# Substitutions in a minibinder against gamma-glutamylaminecyclotransferase

The target was gamma-glutamylaminecyclotransferase from Acanthomorphata.

Target sequence: MCSSRTRLVADWWTGSGLQTGLCTRVLKQPPAEHHLRHTPGEAELLLGHFQVRMCFPFLRMARVFVYGTLKKGQPNNYRMFDSANGTAEFLASARTTQKYPLIITTEYNIPFLLNLPGQGHLVQGEIYKVDDLMLKYLDALESVPTMYQRVLVKLEVVEWSGEAEGGERPAAGSITEAFVYNTTTYEPDWPSLPCYESYDSYGEHGLEYVTREARDRCHLPE

Starting binder sequence: SEKERIRARIEEYKAMLREWIAEAEAEGHPDNAEILQFWREFLEILNALSEDDLTERVLEKIDEIMAMAVEVYEKMKRLEAFRRRFQ

Co-folded model of the target and the binder:
Amino acid sequence: MCSSRTRLVADWWTGSGLQTGLCTRVLKQPPAEHHLRHTPGEAELLLGHFQVRMCFPFLRMARVFVYGTLKKGQPNNYRMFDSANGTAEFLASARTTQKYPLIITTEYNIPFLLNLPGQGHLVQGEIYKVDDLMLKYLDALESVPTMYQRVLVKLEVVEWSGEAEGGERPAAGSITEAFVYNTTTYEPDWPSLPCYESYDSYGEHGLEYVTREARDRCHLPE
Amino acid sequence: SEKERIRARIEEYKAMLREWIAEAEAEGHPDNAEILQFWREFLEILNALSEDDLTERVLEKIDEIMAMAVEVYEKMKRLEAFRRRFQ
Repeated sequence: MCSSRTRLVADWWTGSGLQTGLCTRVLKQPPAEHHLRHTPGEAELLLGHFQVRMCFPFLRMARVFVYGTLKKGQPNNYRMFDSANGTAEFLASARTTQKYPLIITTEYNIPFLLNLPGQGHLVQGEIYKVDDLMLKYLDALESVPTMYQRVLVKLEVVEWSGEAEGGERPAAGSITEAFVYNTTTYEPDWPSLPCYESYDSYGEHGLEYVTREARDRCHLPE
Repeated sequence: SEKERIRARIEEYKAMLREWIAEAEAEGHPDNAEILQFWREFLEILNALSEDDLTERVLEKIDEIMAMAVEVYEKMKRLEAFRRRFQ
């Protein structure tokens, strides 16, 4: 346990509902800008209520469904457990409840999930619980909103492996929601490309993902 | 002297927050909106403290909140550097 800072913050503050009542009472006072005063001892209480209210956005967790290079065994998965990017916990294997085209294209063999519900396949992937920093990191990595869009999608749980929120693990077959990075703007011929049920950079298709590091080396002149 | 020590530490924190607020405002990225709200409101509370508020218990709470503010700053700088690499 080299760094407990992020874990402690997430565990303690997200589970501590008791402070919310005090914040609500104090913060509902409608002070005039120049007439707000507090008694001795009130500062400690105000700071405690502030801490609970303002730490919550930075303690919130989101669920992200990954279907491509971020999956276990794929080239970008290491980014999910690099603590400098934020925190992520693997929750489940899952698949989309609607069909979407999952294609591989560009000179870098990048997987795209096209926002064309009803076409392609039910797409297999993984659900992660991520903190706010990791979500912002993933948005930046995926060039949101220009290359990908982050939207909610319904998923069928295949196998839940993470800790449950609220005390019980979701059963296989249950429906949940998570954010996905899909693509609404794409070249007209992309929906005609081969589409996949499950992405594997090293699969038989031969379209191995070109890492961002490898792209940088390709900038060198001949 | 104890109040003087506490006051000095709070003034140092105010200076750090002012600098970070200016830095985040200059960058102007949409991800900074919640960060700026946190730092601005924290700074307002620190500015409103009276002499009677300068106790070790109050400073201890301020130190806890400042630890979160530092963490947020470090993560903001890392995102900024990451975005520059991928632009």

All structures and binding effects described here were predicted, not measured.

1. V58Y+R78V, both in binder helix 3, seemed to diminish predicted affinity. Y58 kept the valine's contact with target E44 and added A43, while position 78 moved from target A84 to L133. The binder shifted, losing its E34 salt bridge to target K136 and its F38 contact with target F58, which may have outweighed the gains. The starting design remained the parent.

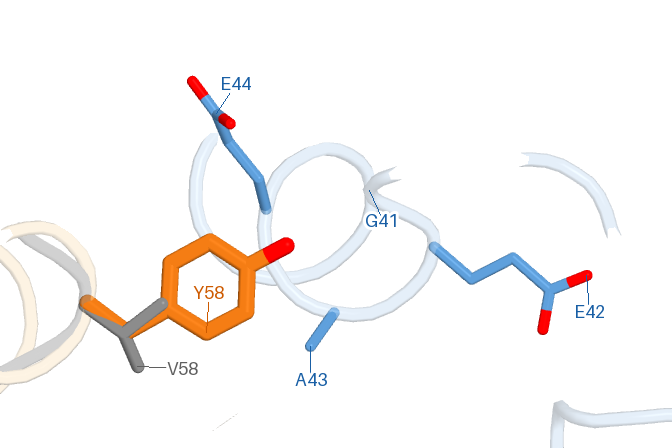
V58Y near target E42, A43 and E44, with the old binder laid onto the new pose (old side chain gray, new one orange, target residues blue). Each close-up shows one of several predicted models, with close polar atoms joined by dashes; only those that persist from model to model count as bonds in the text.

2. On this prediction, F38Y in helix 2 made binding stronger. The phenylalanine had rested against target F50, M54 and F58. In a shifted pose, the tyrosine kept F50 and M54, exchanged F58 for R53 and P57, and hydrogen-bonded to the R53 backbone. The site probably suited a ring that could both cover nonpolar surface and offer a hydroxyl. This variant became the parent.

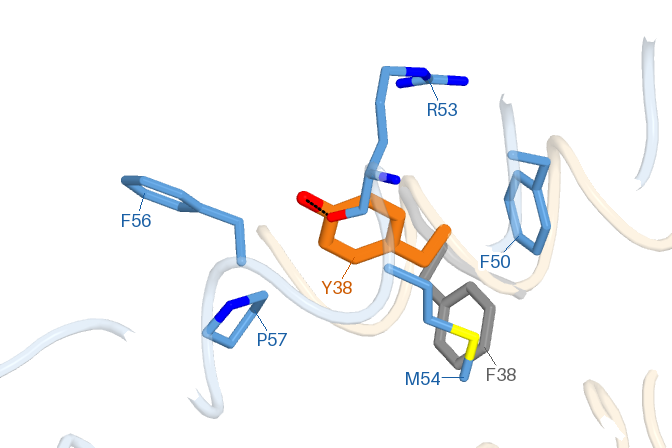
F38Y with target F50, R53, M54 and P57, the old binder superposed on the new pose.

3. In the run, M16K+K75Y appeared to compromise modelled binding. Position 16, in helix 1, made no lasting target contact either way. In helix 3, K75 had lain against target L133, whereas Y75 met F58 and hydrogen-bonded to D132. The accompanying shift broke the binder's Y38 hydrogen bond and its E34 salt bridge to target R60, plausibly too high a price. Neither substitution was kept.

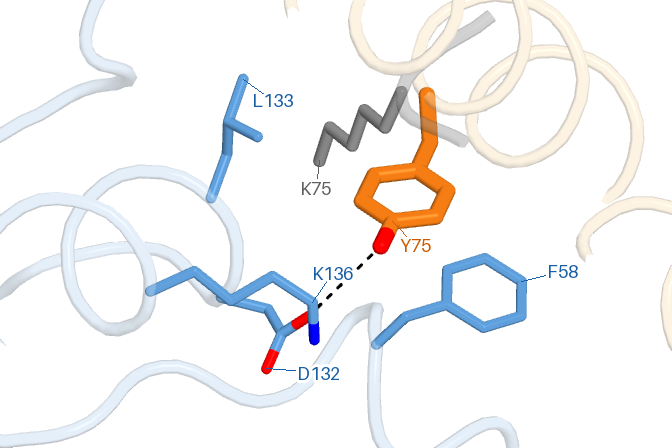
K75Y among target F58, D132, L133 and K136.

4. Following E12L+E41R, the binder was expected to hold the target less tightly. Position 12 in helix 1 stayed clear of the interface. In helix 2, E41 had paired with target R53; arginine kept the neighboring F50 contact but lost the salt bridge, and binder Y38 also let go of R53 and P57. A positive charge beside R53 was the likely problem, and the parent stood.

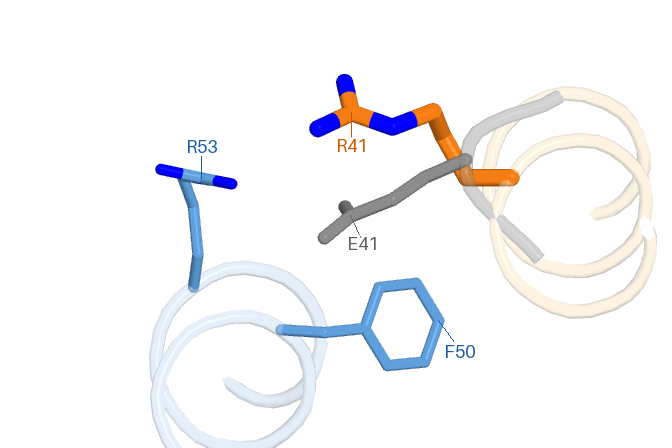
E41R beside target F50 and R53.

5. E56D+K75L, both in helix 3, seemed to lower predicted affinity and was dropped. Neither acid at 56 engaged the target steadily, and L75 touched target L133 just as the lysine had. The pose moved, but the contacts did not explain the decline.

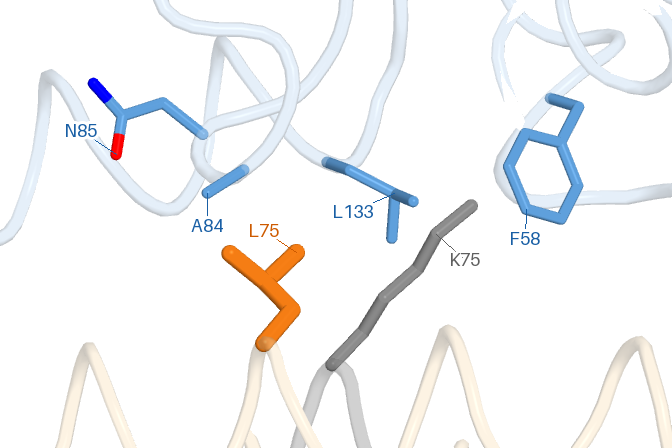
K75L with target F58, A84, N85 and L133.

6. As modelled, K75M+L79M in helix 3 made binding weaker. M75 added target F58 and L59 to its L133 contact, while position 79 left target L133 and K136 for F58. As in step 3, the binder shifted and lost both the Y38 hydrogen bond and the E34 salt bridge to target R60. Extra nonpolar contact apparently did not compensate, so the parent was retained.

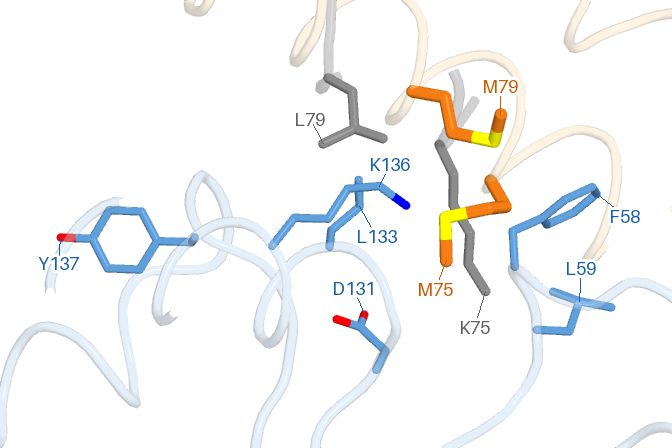
K75M+L79M near target F58, L59, L133 and K136.

7. D31S+F42D+V70R appeared to compromise predicted binding severely, leaving no reliable pose. In the parent's helix 2, D31 had touched target K136 and F42 had leaned on target F50; V70 in helix 3 had no steady partner. Putting a carboxylate against the F50 ring was the most obvious liability, though it was not tested alone. All three were discarded.

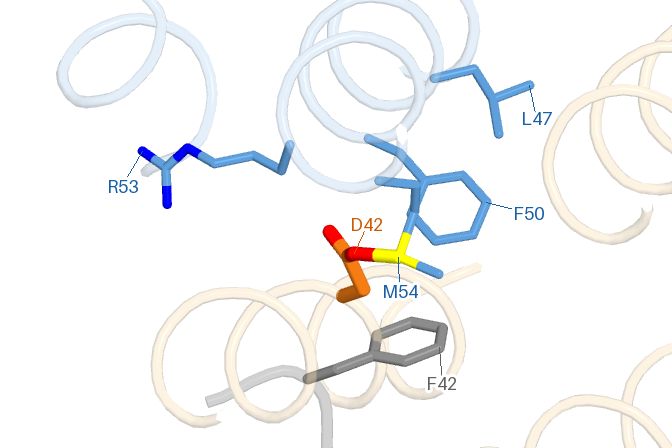
F42D with target L47, F50, R53 and M54.

8. After I45K+L49H+F82K, the binder was predicted to bind far less tightly, and could not be placed with confidence. I45 in helix 2 had covered target L47 and F50, loop residue L49 had grazed A43, and F82 in helix 3 had sat against Y137, A140 and L141. The lysines brought charge to two nonpolar patches, and either could have been responsible. The parent was unchanged.

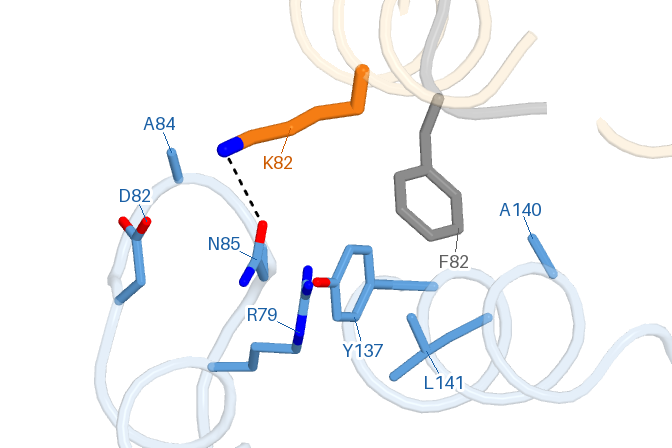
F82K near target Y137, A140 and L141.

9. Y38F+I65E seemed to diminish computed affinity sharply, again without a dependable pose, and was set aside. Reverting position 38 removed the hydrogen bond to the target R53 backbone, but the starting design had docked with phenylalanine there. That pointed to I65E in helix 3, which put an acid where isoleucine had fitted against target L47, F50 and Q51.

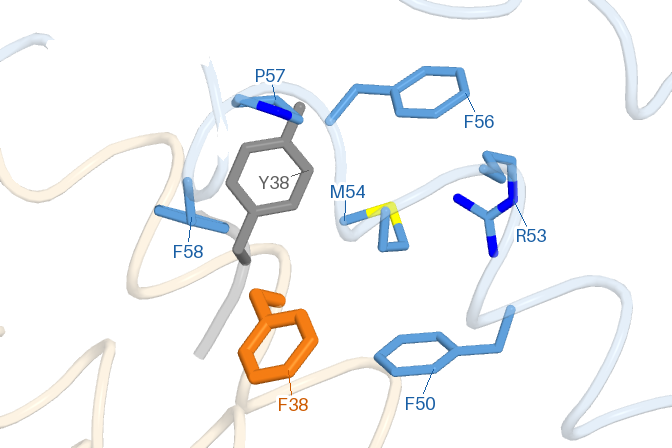
Y38F with target F50, R53, M54 and P57.

10. On this prediction, R57Y+M68H+F82Y, all in helix 3, weakened binding. Y57 only brushed target E44, with which arginine had formed a salt bridge. H68 kept target M54 and C55 but traded L22 for F58. Y82 kept target Y137 and hydrogen-bonded to N85, giving up A140 and L141. Binder E64 also lost its hydrogen bond to target Q51. Any of these losses could have mattered, and the parent stayed.

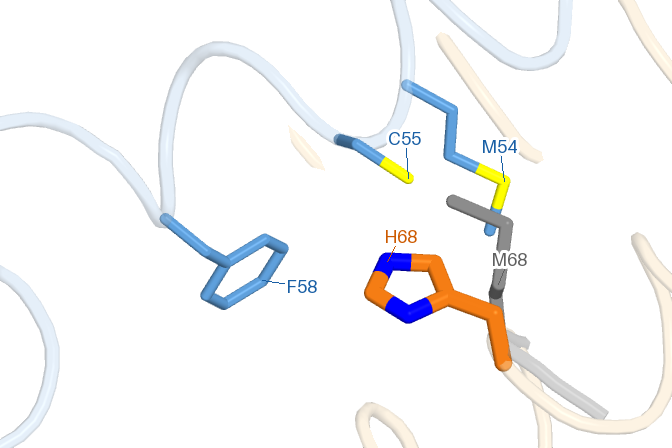
M68H against target M54, C55 and F58, with the old binder overlaid on the new pose.

11. In the run, F42Y+K61Q appeared to boost modelled binding. Y42 in helix 2 preserved the aromatic contact with target F50. In helix 3, Q61 stayed against target L47, but hydrogen-bonded to the E44 backbone where lysine had bonded to Q51. A neutral amide may have sat more comfortably beside the leucine, although the pose shifted and the two effects could not be separated. Both were carried forward.

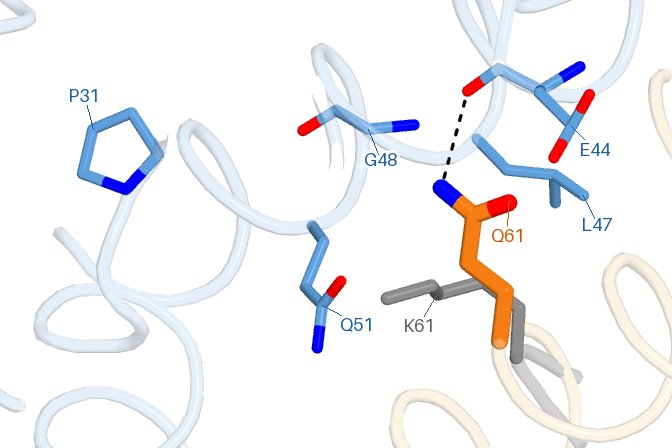
K61Q near target E44, L47 and Q51.

12. Following E34Q+E71K, the binder was expected to bind much less tightly, and no trustworthy pose emerged. E34 in helix 2 had formed a salt bridge with target R60, and E71 in helix 3 had lain against target Q19 and F58. Neutralizing one acid and reversing the other probably spoiled the charge match, though their shares were unknown. Neither was adopted.

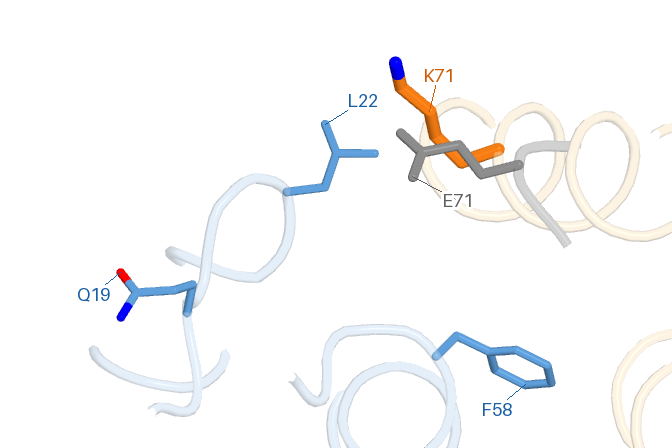
E71K with target Q19, L22 and F58.

13. L79I+R83A, late in helix 3, seemed to reduce predicted affinity greatly and was not kept. I79 retained target L133 but exchanged K136 for Y137, while position 83 only skimmed target A140 before and after. Binder D31 lost target K136, and binder F86 lost Y137. These modest changes did not readily explain so large a drop.

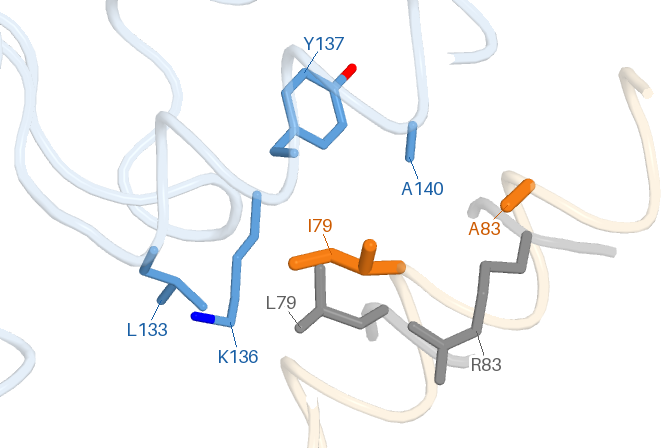
L79I+R83A alongside target L133, K136, Y137 and A140.

14. As modelled, I65V+V72L+F82L in helix 3 made binding stronger. The smaller V65 released target L47 but held F50 and Q51. The longer L72 reached target M54 as well as F58, and L82 added target K136 to the ring's Y137 contact. Binder D31 gained a salt bridge to K136, and binder R78 a hydrogen bond to the target S83 backbone. Resizing these side chains while keeping them nonpolar probably improved the fit, and the three passed together into the new parent.

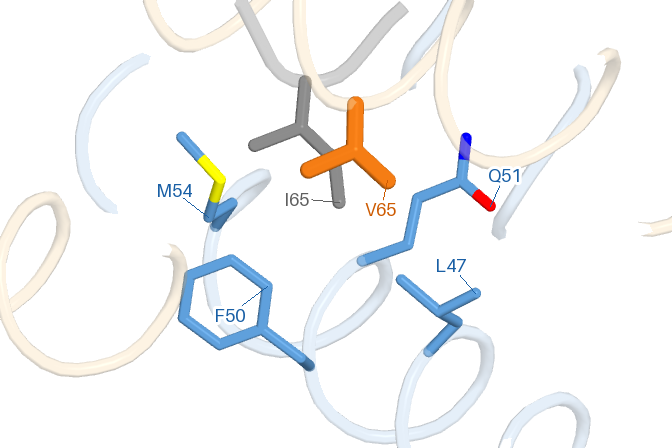
I65V beside target L47, F50, Q51 and M54.

15. Y13F+M68E+F86M appeared to damage predicted binding badly, with no credible pose, so the parent was kept. Y13 in helix 1 had touched target W12. In helix 3, M68 had nestled among target L22, Q51, M54, C55 and F58, and F86 had covered Y137, A140 and L141. Burying a glutamate in the methionine's largely nonpolar site was the likeliest cause, though the other substitutions may have contributed.

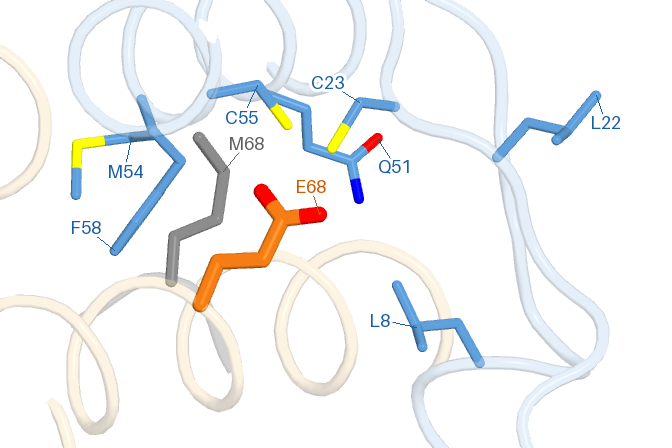
M68E among target L22, Q51, M54, C55 and F58.

The best design came from step 14 and carried F38Y+F42Y+K61Q+I65V+V72L+F82L. It was predicted to bind far better than the starting design, with a confidently modelled interface.

Final binder sequence: SEKERIRARIEEYKAMLREWIAEAEAEGHPDNAEILQYWREYLEILNALSEDDLTERVLEQIDEVMAMAVELYEKMKRLEALRRRFQ

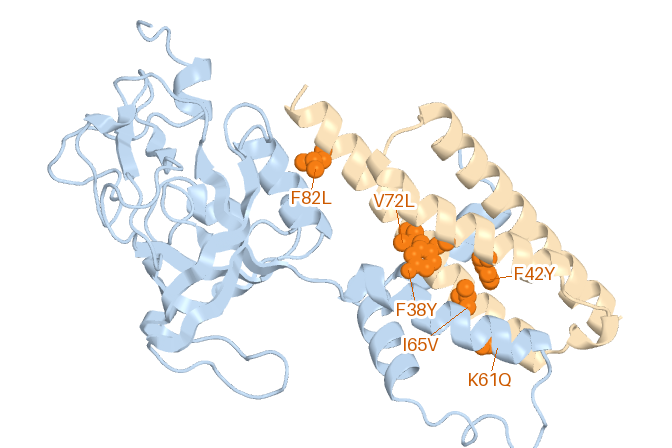
The final complex, with the target pale blue, the binder pale orange and side chains differing from the start as orange spheres.

The predictions favored a hydrophobic core against target L47, F50, M54 and F58, supplied by aromatic rings at binder 38 and 42 and nonpolar side chains at 45, 65, 68 and 72. Tyrosine at 38, bonding to the target R53 backbone, was the only gain traced to a single substitution. Y42 with Q61, and V65 with L72 and L82, were favored as sets. Farther along, binder L79, L82 and F86 covered a second patch running from target L133 to L141.

Around these patches, the models favored complementary charges: binder D31, E34 and E41 facing target K136, R60 and R53, and binder R57 facing target E44. Binder K75 paired with target D132 in the final model, and no variant replacing it improved on its parent. The changes to avoid, on this mostly combined evidence, were new charges at binder 42, 45, 65, 68 or 82, charge reversal at 41 or 71, and added contacts that came at the expense of the Y38 hydrogen bond.